The target is a TetR family transcriptional regulator.

Target sequence: MSLMKQYADDTADFKLRAIETAWITDDLERALALSELFEDCGNAASVYRSPAEVAALFVHTVVETFSAEWMSQRRATA

Starting binder sequence: MSEKELEKYEKEKKEIKEEMGKLLEKIAIINIKAAKGELDAAEGKKESIKKMLEVSKLLRQLGEVDLKMQ

This is the structural model for those sequences.
Amino acid sequence: MSLMKQYADDTADFKLRAIETAWITDDLERALALSELFEDCGNAASVYRSPAEVAALFVHTVVETFSAEWMSQRRATA
Amino acid sequence: MSEKELEKYEKEKKEIKEEMGKLLEKIAIINIKAAKGELDAAEGKKESIKKMLEVSKLLRQLGEVDLKMQ
Repeated sequence: MSLMKQYADDTADFKLRAIETAWITDDLERALALSELFEDCGNAASVYRSPAEVAALFVHTVVETFSAEWMSQRRATA
Repeated sequence: MSEKELEKYEKEKKEIKEEMGKLLEKIAIINIKAAKGELDAAEGKKESIKKMLEVSKLLRQLGEVDLKMQ
């Protein structure tokens, strides 16, 4: 079983939190929530991943989910 | 949308994601150093949040590119 598969098994919570973060309007509050989420994702990614690999996992898992929710909000308010 | 326009937007998204990855890598390094006591935890948190603000701006830009591609 790959480390990527172990991370994927834990991703439902991270994706939900990414969605919630997309609704935060205050820039500082959103950055604080993203920072906590990034720390939690890094902790879940295991001890043998480099900083670059942790960053890539976050982009793959969280940023894509955030972007999709942000776009959905734009469609709903137009 | 033409093949050229699609290539343009995909390139822009890739560049935004690459920049976010670089910022997040720096945040990960700061967090590791703070956890080891190699830099002050409060200063590390301050620098991490500054960089996460930049990530948040790039997230907005990424969403704007995605809207153009619809």

Every structure and binding outcome here is a computed prediction, not a laboratory measurement.

Which direction does predicted binding move with the binder mutation K45I?

Result: Downward. K45, in the binder's second helix, forms a salt bridge with target E39, whereas isoleucine finds no lasting partner. A hydrophobic side chain probably suits this acidic neighbourhood less well than a positive one. The starting sequence remains the working design, the base for each mutant until one improves on it.

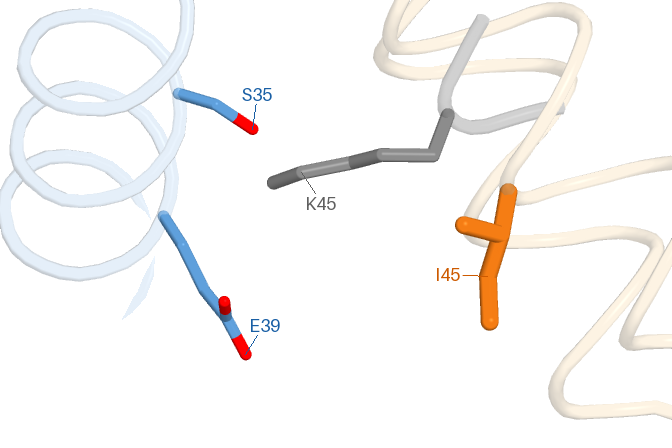
K45I beside target S35 and E39, with the old side chain gray, the new one orange and target residues blue. These views use one predicted model apiece and draw its polar contacts as dashes; the description keeps to bonds found in a majority of the models.

Is the L53R mutant predicted to bind the target worse?

Result: No, about equally. In the second helix, leucine rests against target D27 and A31, and arginine against L28 and A31, perhaps using its hydrocarbon stem as a substitute. Binder L67 also loses touch with target W70. The mutation is not kept.

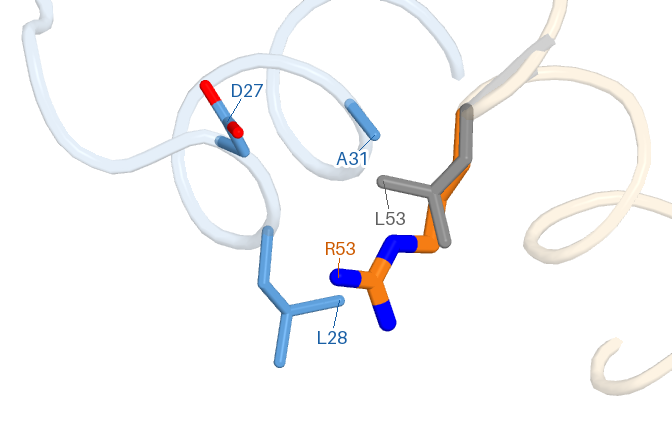
L53R with target D27, L28 and A31.

Does computed binding rise after M20D and G63Y together?

Result: No, it falls sharply, and the binder cannot be placed reliably. Beforehand, first-helix M20 lies against target V63, and second-helix G63 grazes target W70 and M71. Burying a charge or crowding in a large ring could each be responsible.

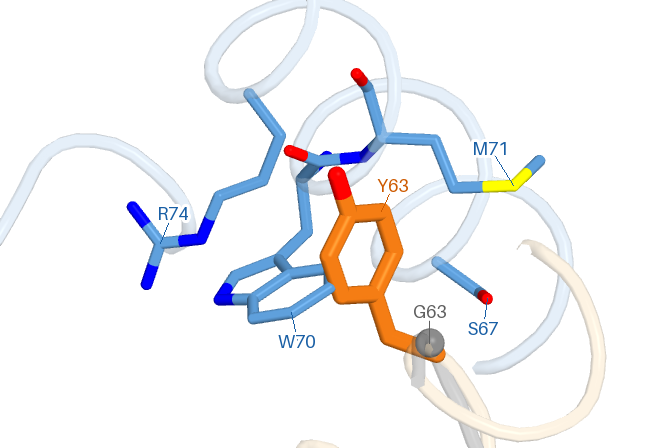
G63Y overlaid on the working design's pose, with target S67, W70, M71 and R74.

Is K45R expected to increase the binder's affinity for the target?

Result: No; essentially no change is expected, and lysine stays. The salt bridge to target E39 disappears, while binder L62 gains contact with target S67. Since isoleucine and arginine both lose the bridge but only isoleucine does harm, positive charge or polarity may matter more than the bridge itself.

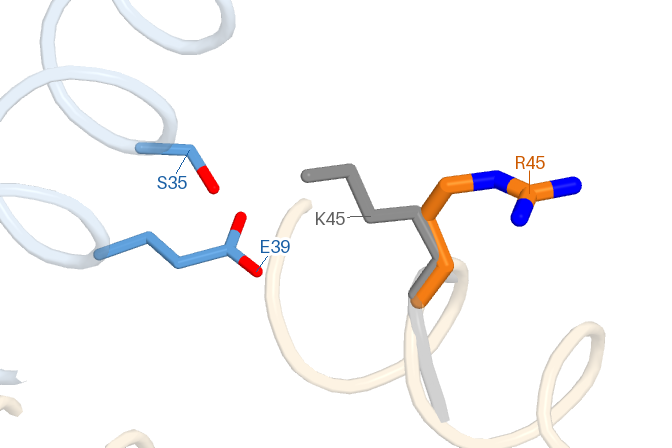
K45R near target S35 and E39.

Which way does modelled binding move with D66E and Q70S?

Result: Nowhere; it stays about flat. Near the binder's C-terminus, E66 still touches target M71 but gives up aspartate's hydrogen bond to target S67. S70 loses glutamine's hydrogen bond to target R75. Neither bond appears essential, and neither mutation is kept.

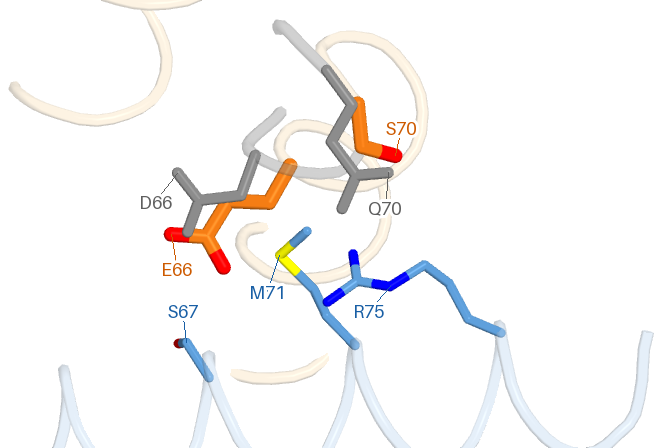
D66E and Q70S with target S67, M71 and R75.

Is the L24A mutant expected to bind worse?

Result: No, better. First-helix L24 touches target F38, A55 and F58, while alanine reaches only A55. In exchange, binder M52, L53 and K57 gain contacts with target F58, L28 and D27, respectively. Removing bulk from one helix seems to let the other settle closer. L24A joins the working design.

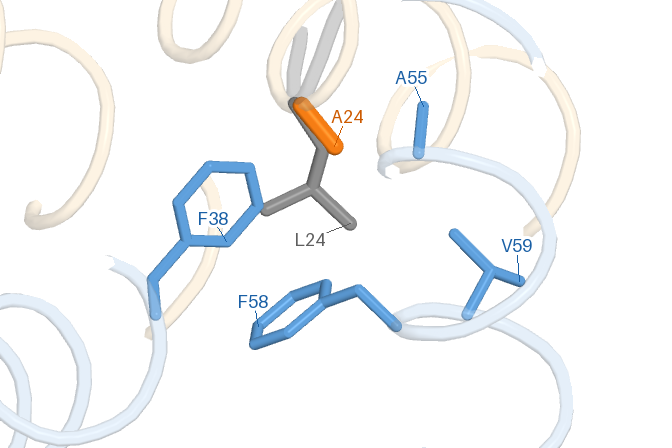
L24A among target F38, A55, F58 and V59.

Does predicted binding rise after S56D?

Result: No, it falls. Second-helix S56 hydrogen-bonds to target R30 and the backbone of target D27. Aspartate forms a salt bridge with R30 but brings its negative charge close to D27, which loses its contacts with binder L53 and K57. In this setting, the bridge apparently fails to repay those costs.

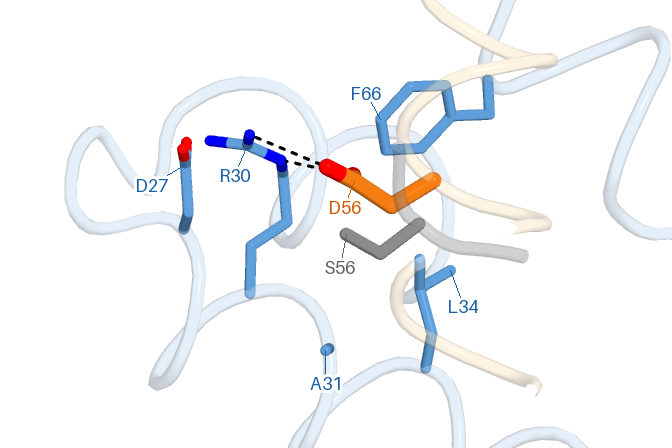
S56D with target D27, R30, A31, L34 and F66.

Is K57E expected to increase affinity?

Result: No; a decrease is expected. Second-helix K57 leans on target D27, whereas glutamate holds no stable contact. Neighbouring binder S56 also loses its backbone-mediated hydrogen bonds with target D27 and R30, and its contact with A31. Repulsion from D27 plausibly loosens this stretch.

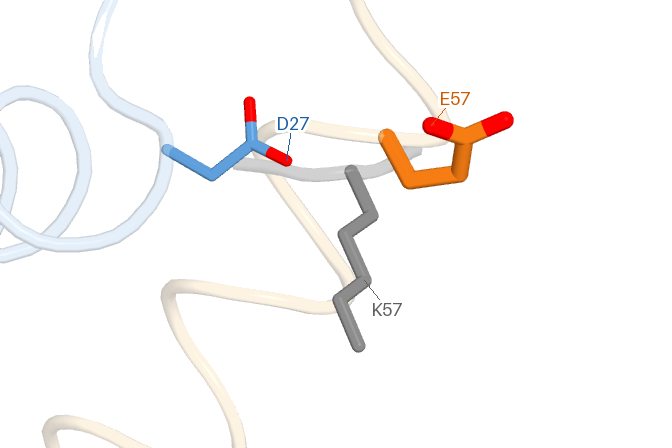
K57E beside target D27.

Which direction does computed binding take with M52V and L59F?

Result: Steeply downward, with no dependable bound arrangement. In the working design's second helix, M52 nestles among target A31, L34, S35, F38 and F58, and L59 meets target V63 and F66. Valine may be too short or phenylalanine too bulky, but their effects cannot be separated.

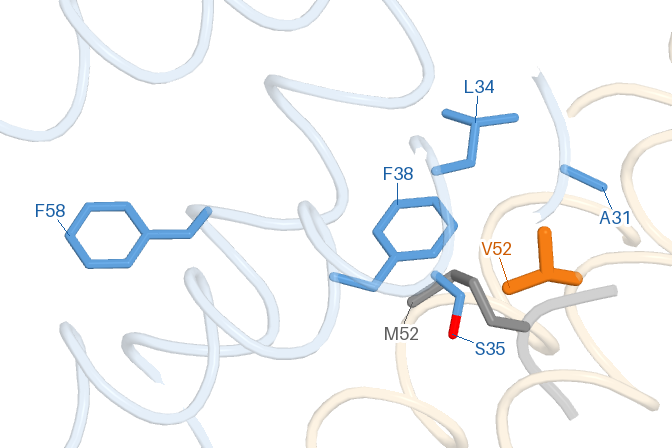
M52V amid target A31, L34, S35, F38 and F58.

Is the mutant carrying A28V and G63S predicted to bind worse?

Result: Yes, worse. First-helix V28 touches target F38, P51 and V54, just as alanine does, and S63 settles against target W70. Binder M20 and L59 gain contacts, but binder I32 parts from target P51 and binder D66 from target M71. These mixed changes do not clearly explain the decline.

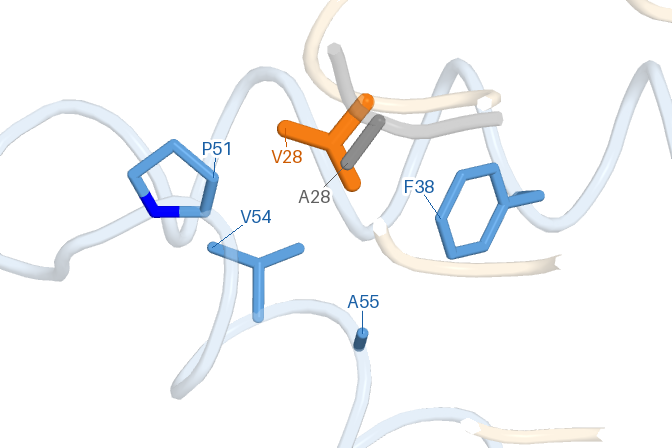
A28V with target F38, P51, V54 and A55.

Does modelled binding rise after I27V and A28Y?

Result: No, it falls. In the first helix, V27 keeps isoleucine's contact with target F38, and Y28 extends to target G42 and S46. However, binder M52 loses target A31 and F38, and binder I32 loses target P51. The ring may prop the interface open, though I27V could contribute.

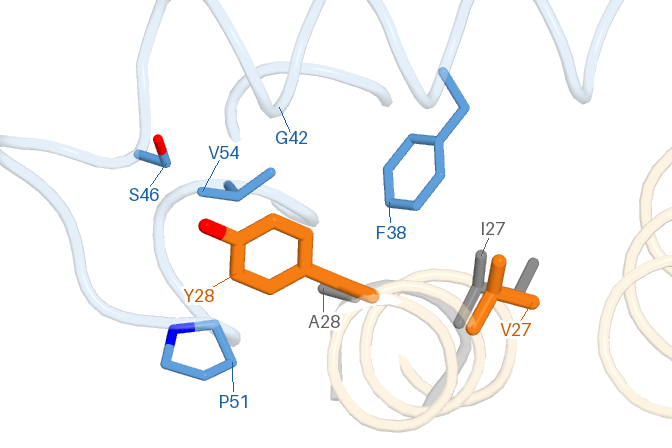
A28Y and I27V with target F38, G42, S46, P51 and V54.

Are S56D and G63H together expected to increase affinity?

Result: Yes, an increase is expected. H63 lies against target W70 and M71, where glycine offers almost nothing. D56 again pairs with target R30 while sitting near D27. Binder M20 gains target V59, and binder L59 gains target V62 and W70. Because S56D alone is harmful on the same background, histidine makes the difference, probably by filling space beside W70. Both mutations enter the working design.

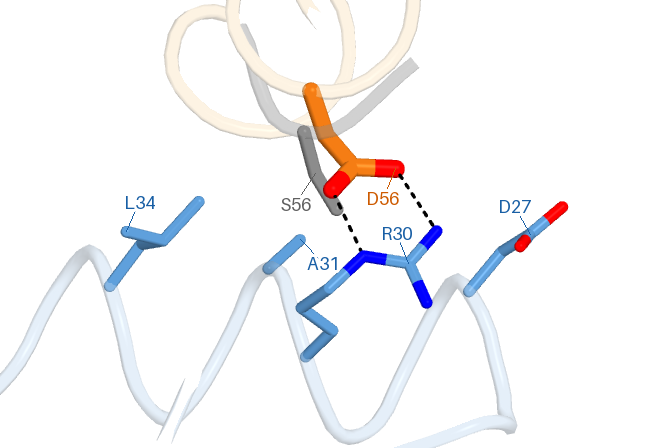
S56D with target D27, R30, A31 and L34.

Which way does predicted binding move with K26Q and L67V?

Result: Hardly at all, and neither is kept. First-helix position 26 has no regular target partner as lysine or glutamine. Late in the second helix, V67 retains leucine's contact with target R74 but no longer reaches M71, apparently at little cost.

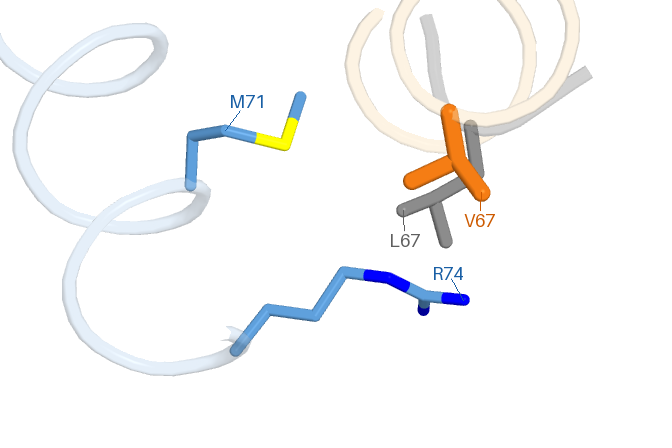
L67V beside target M71 and R74.

Is the mutant with E25K and N31F expected to bind worse?

Result: Yes, far worse, and its position on the target becomes uncertain. In the working design's first helix, E25 touches target A52, and N31 just brushes target F38 and E39. The ring may lack room, or the charge reversal may be unfavorable; these light contacts do not settle which.

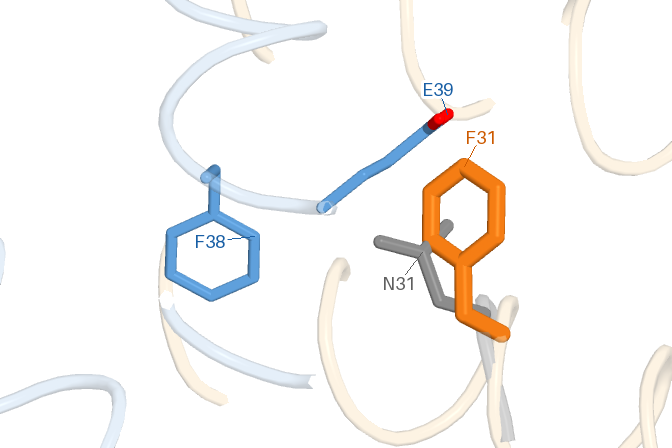
N31F superimposed on the working design's pose, near target F38 and E39.

Does computed binding rise after N31L and L53E?

Result: No, it drops steeply, leaving no trustworthy complex. Binder L53 normally covers target L28 and A31, and glutamate would put a negative charge there, near target D27. N31L also removes a polar group beside target E39. Either could be to blame.

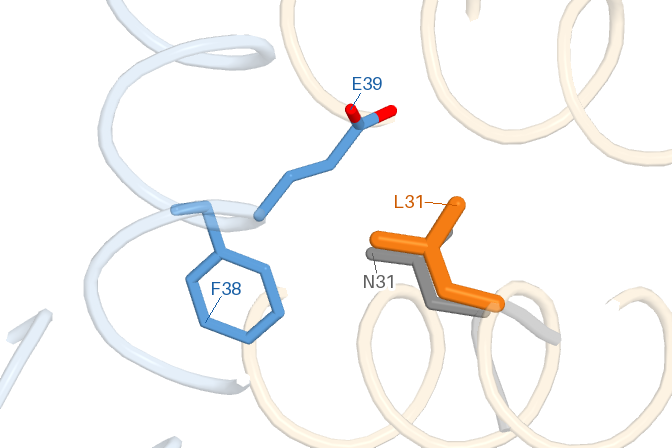
N31L laid onto the working design's pose, near target F38 and E39.

Are E25F and D56M expected to increase affinity?

Result: No; a large decrease is expected, with no well-defined docking. Binder E25, next to target A52, and binder D56, paired with target R30, both become hydrophobic. Methionine cannot form that salt bridge, which may matter, but the phenylalanine's share is unknown.

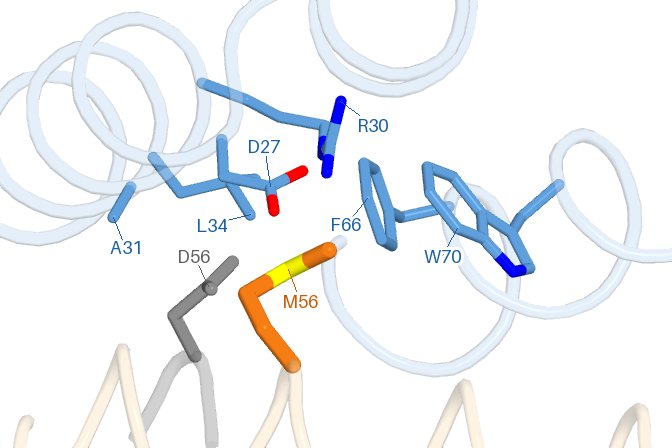
D56M with target D27, R30, A31, L34, F66 and W70.

Which direction does modelled binding move with L67V alone?

Result: Nowhere; it stays about level. Valine again keeps target R74 and loses target M71, supporting the idea that this position tolerates a shorter side chain. The working design retains leucine.

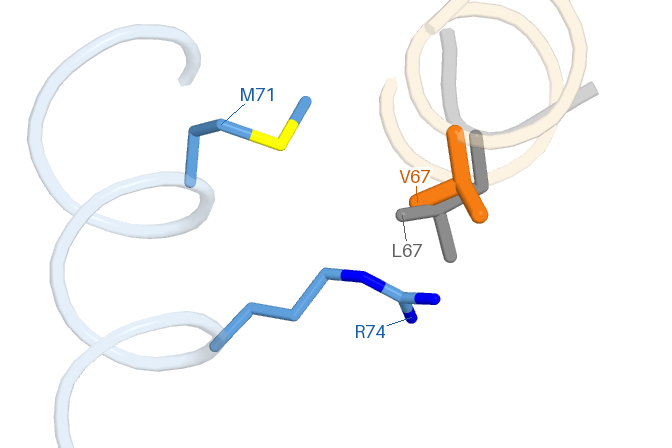
L67V with target M71 and R74.

Is the mutant combining D56S and D66E predicted to bind worse?

Result: Yes, worse. Serine trades the salt bridge with target R30 for a hydrogen bond, while E66 preserves the hydrogen bond to target S67. This hints that aspartate at binder position 56 is useful once H63 is present, although an effect of D66E cannot be excluded.

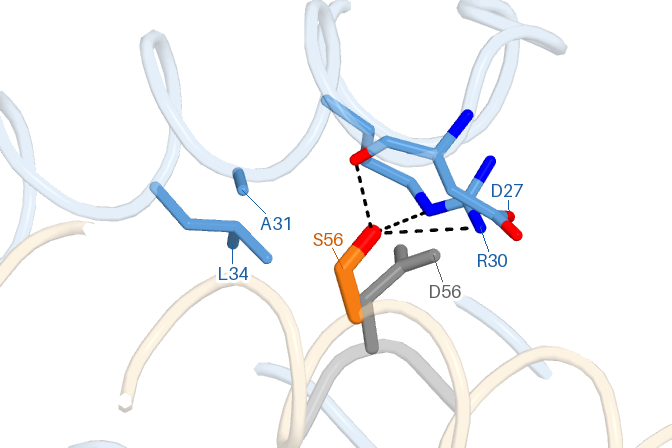
D56S with target D27, R30, A31 and L34.

Does predicted binding rise after E43A?

Result: No, it stays roughly flat, probably because neither side chain at this second-helix position engages the target. The mutation is not kept.

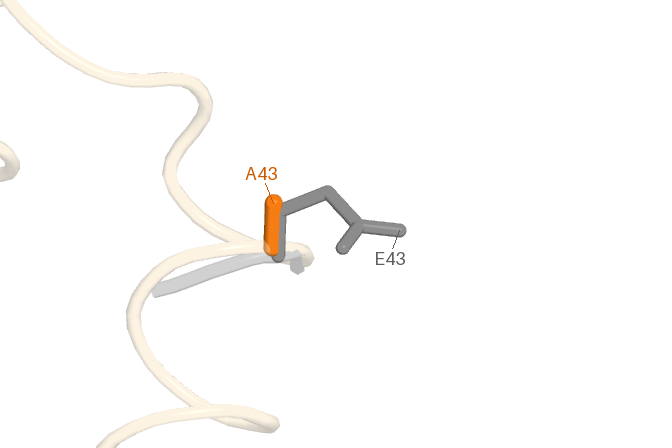
E43A, with no target residue near enough to draw.

The best design overall carries L24A, S56D and G63H. It has a confidently modelled interface and is predicted to bind better than the starting binder.

Final sequence: MSEKELEKYEKEKKEIKEEMGKLAEKIAIINIKAAKGELDAAEGKKESIKKMLEVDKLLRQLHEVDLKMQ

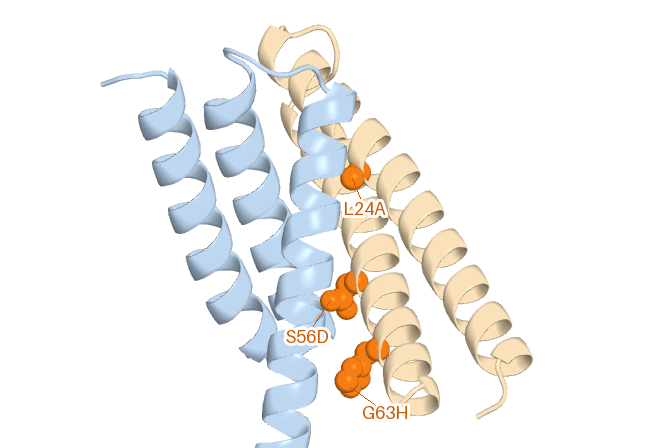
The whole final complex, with the target pale blue, the binder pale orange and the side chains changed from the start as orange spheres.

What does this target want from a binder?

The predictions favor a closely fitted hydrophobic face spread over two helices. Binder M52 fills the patch around target L34, F38 and F58, while binder M20 and L59 cover the stretch from target V59 to W70. Alanine is preferred to leucine at binder position 24, and position 28 probably needs to stay small too. At binder position 63, histidine against target W70 and M71 is favored over glycine, at least alongside D56.

Around that face, the predictions favor a positive side chain at binder position 45, near target E39, and lysine over glutamate at 57, near target D27. Aspartate at 56, facing target R30, is favored only in company with H63. Binder positions 26, 43, 67 and 70 tolerate the substitutions tried.

The predictions argue against K45I, K57E and S56D without H63. They also suggest avoiding acidic residues at binder positions 20 and 53, resizing M52 or L59, replacing E25, or putting large hydrophobic groups at 31 or 56, although these warnings all come from paired mutations whose individual effects are unknown.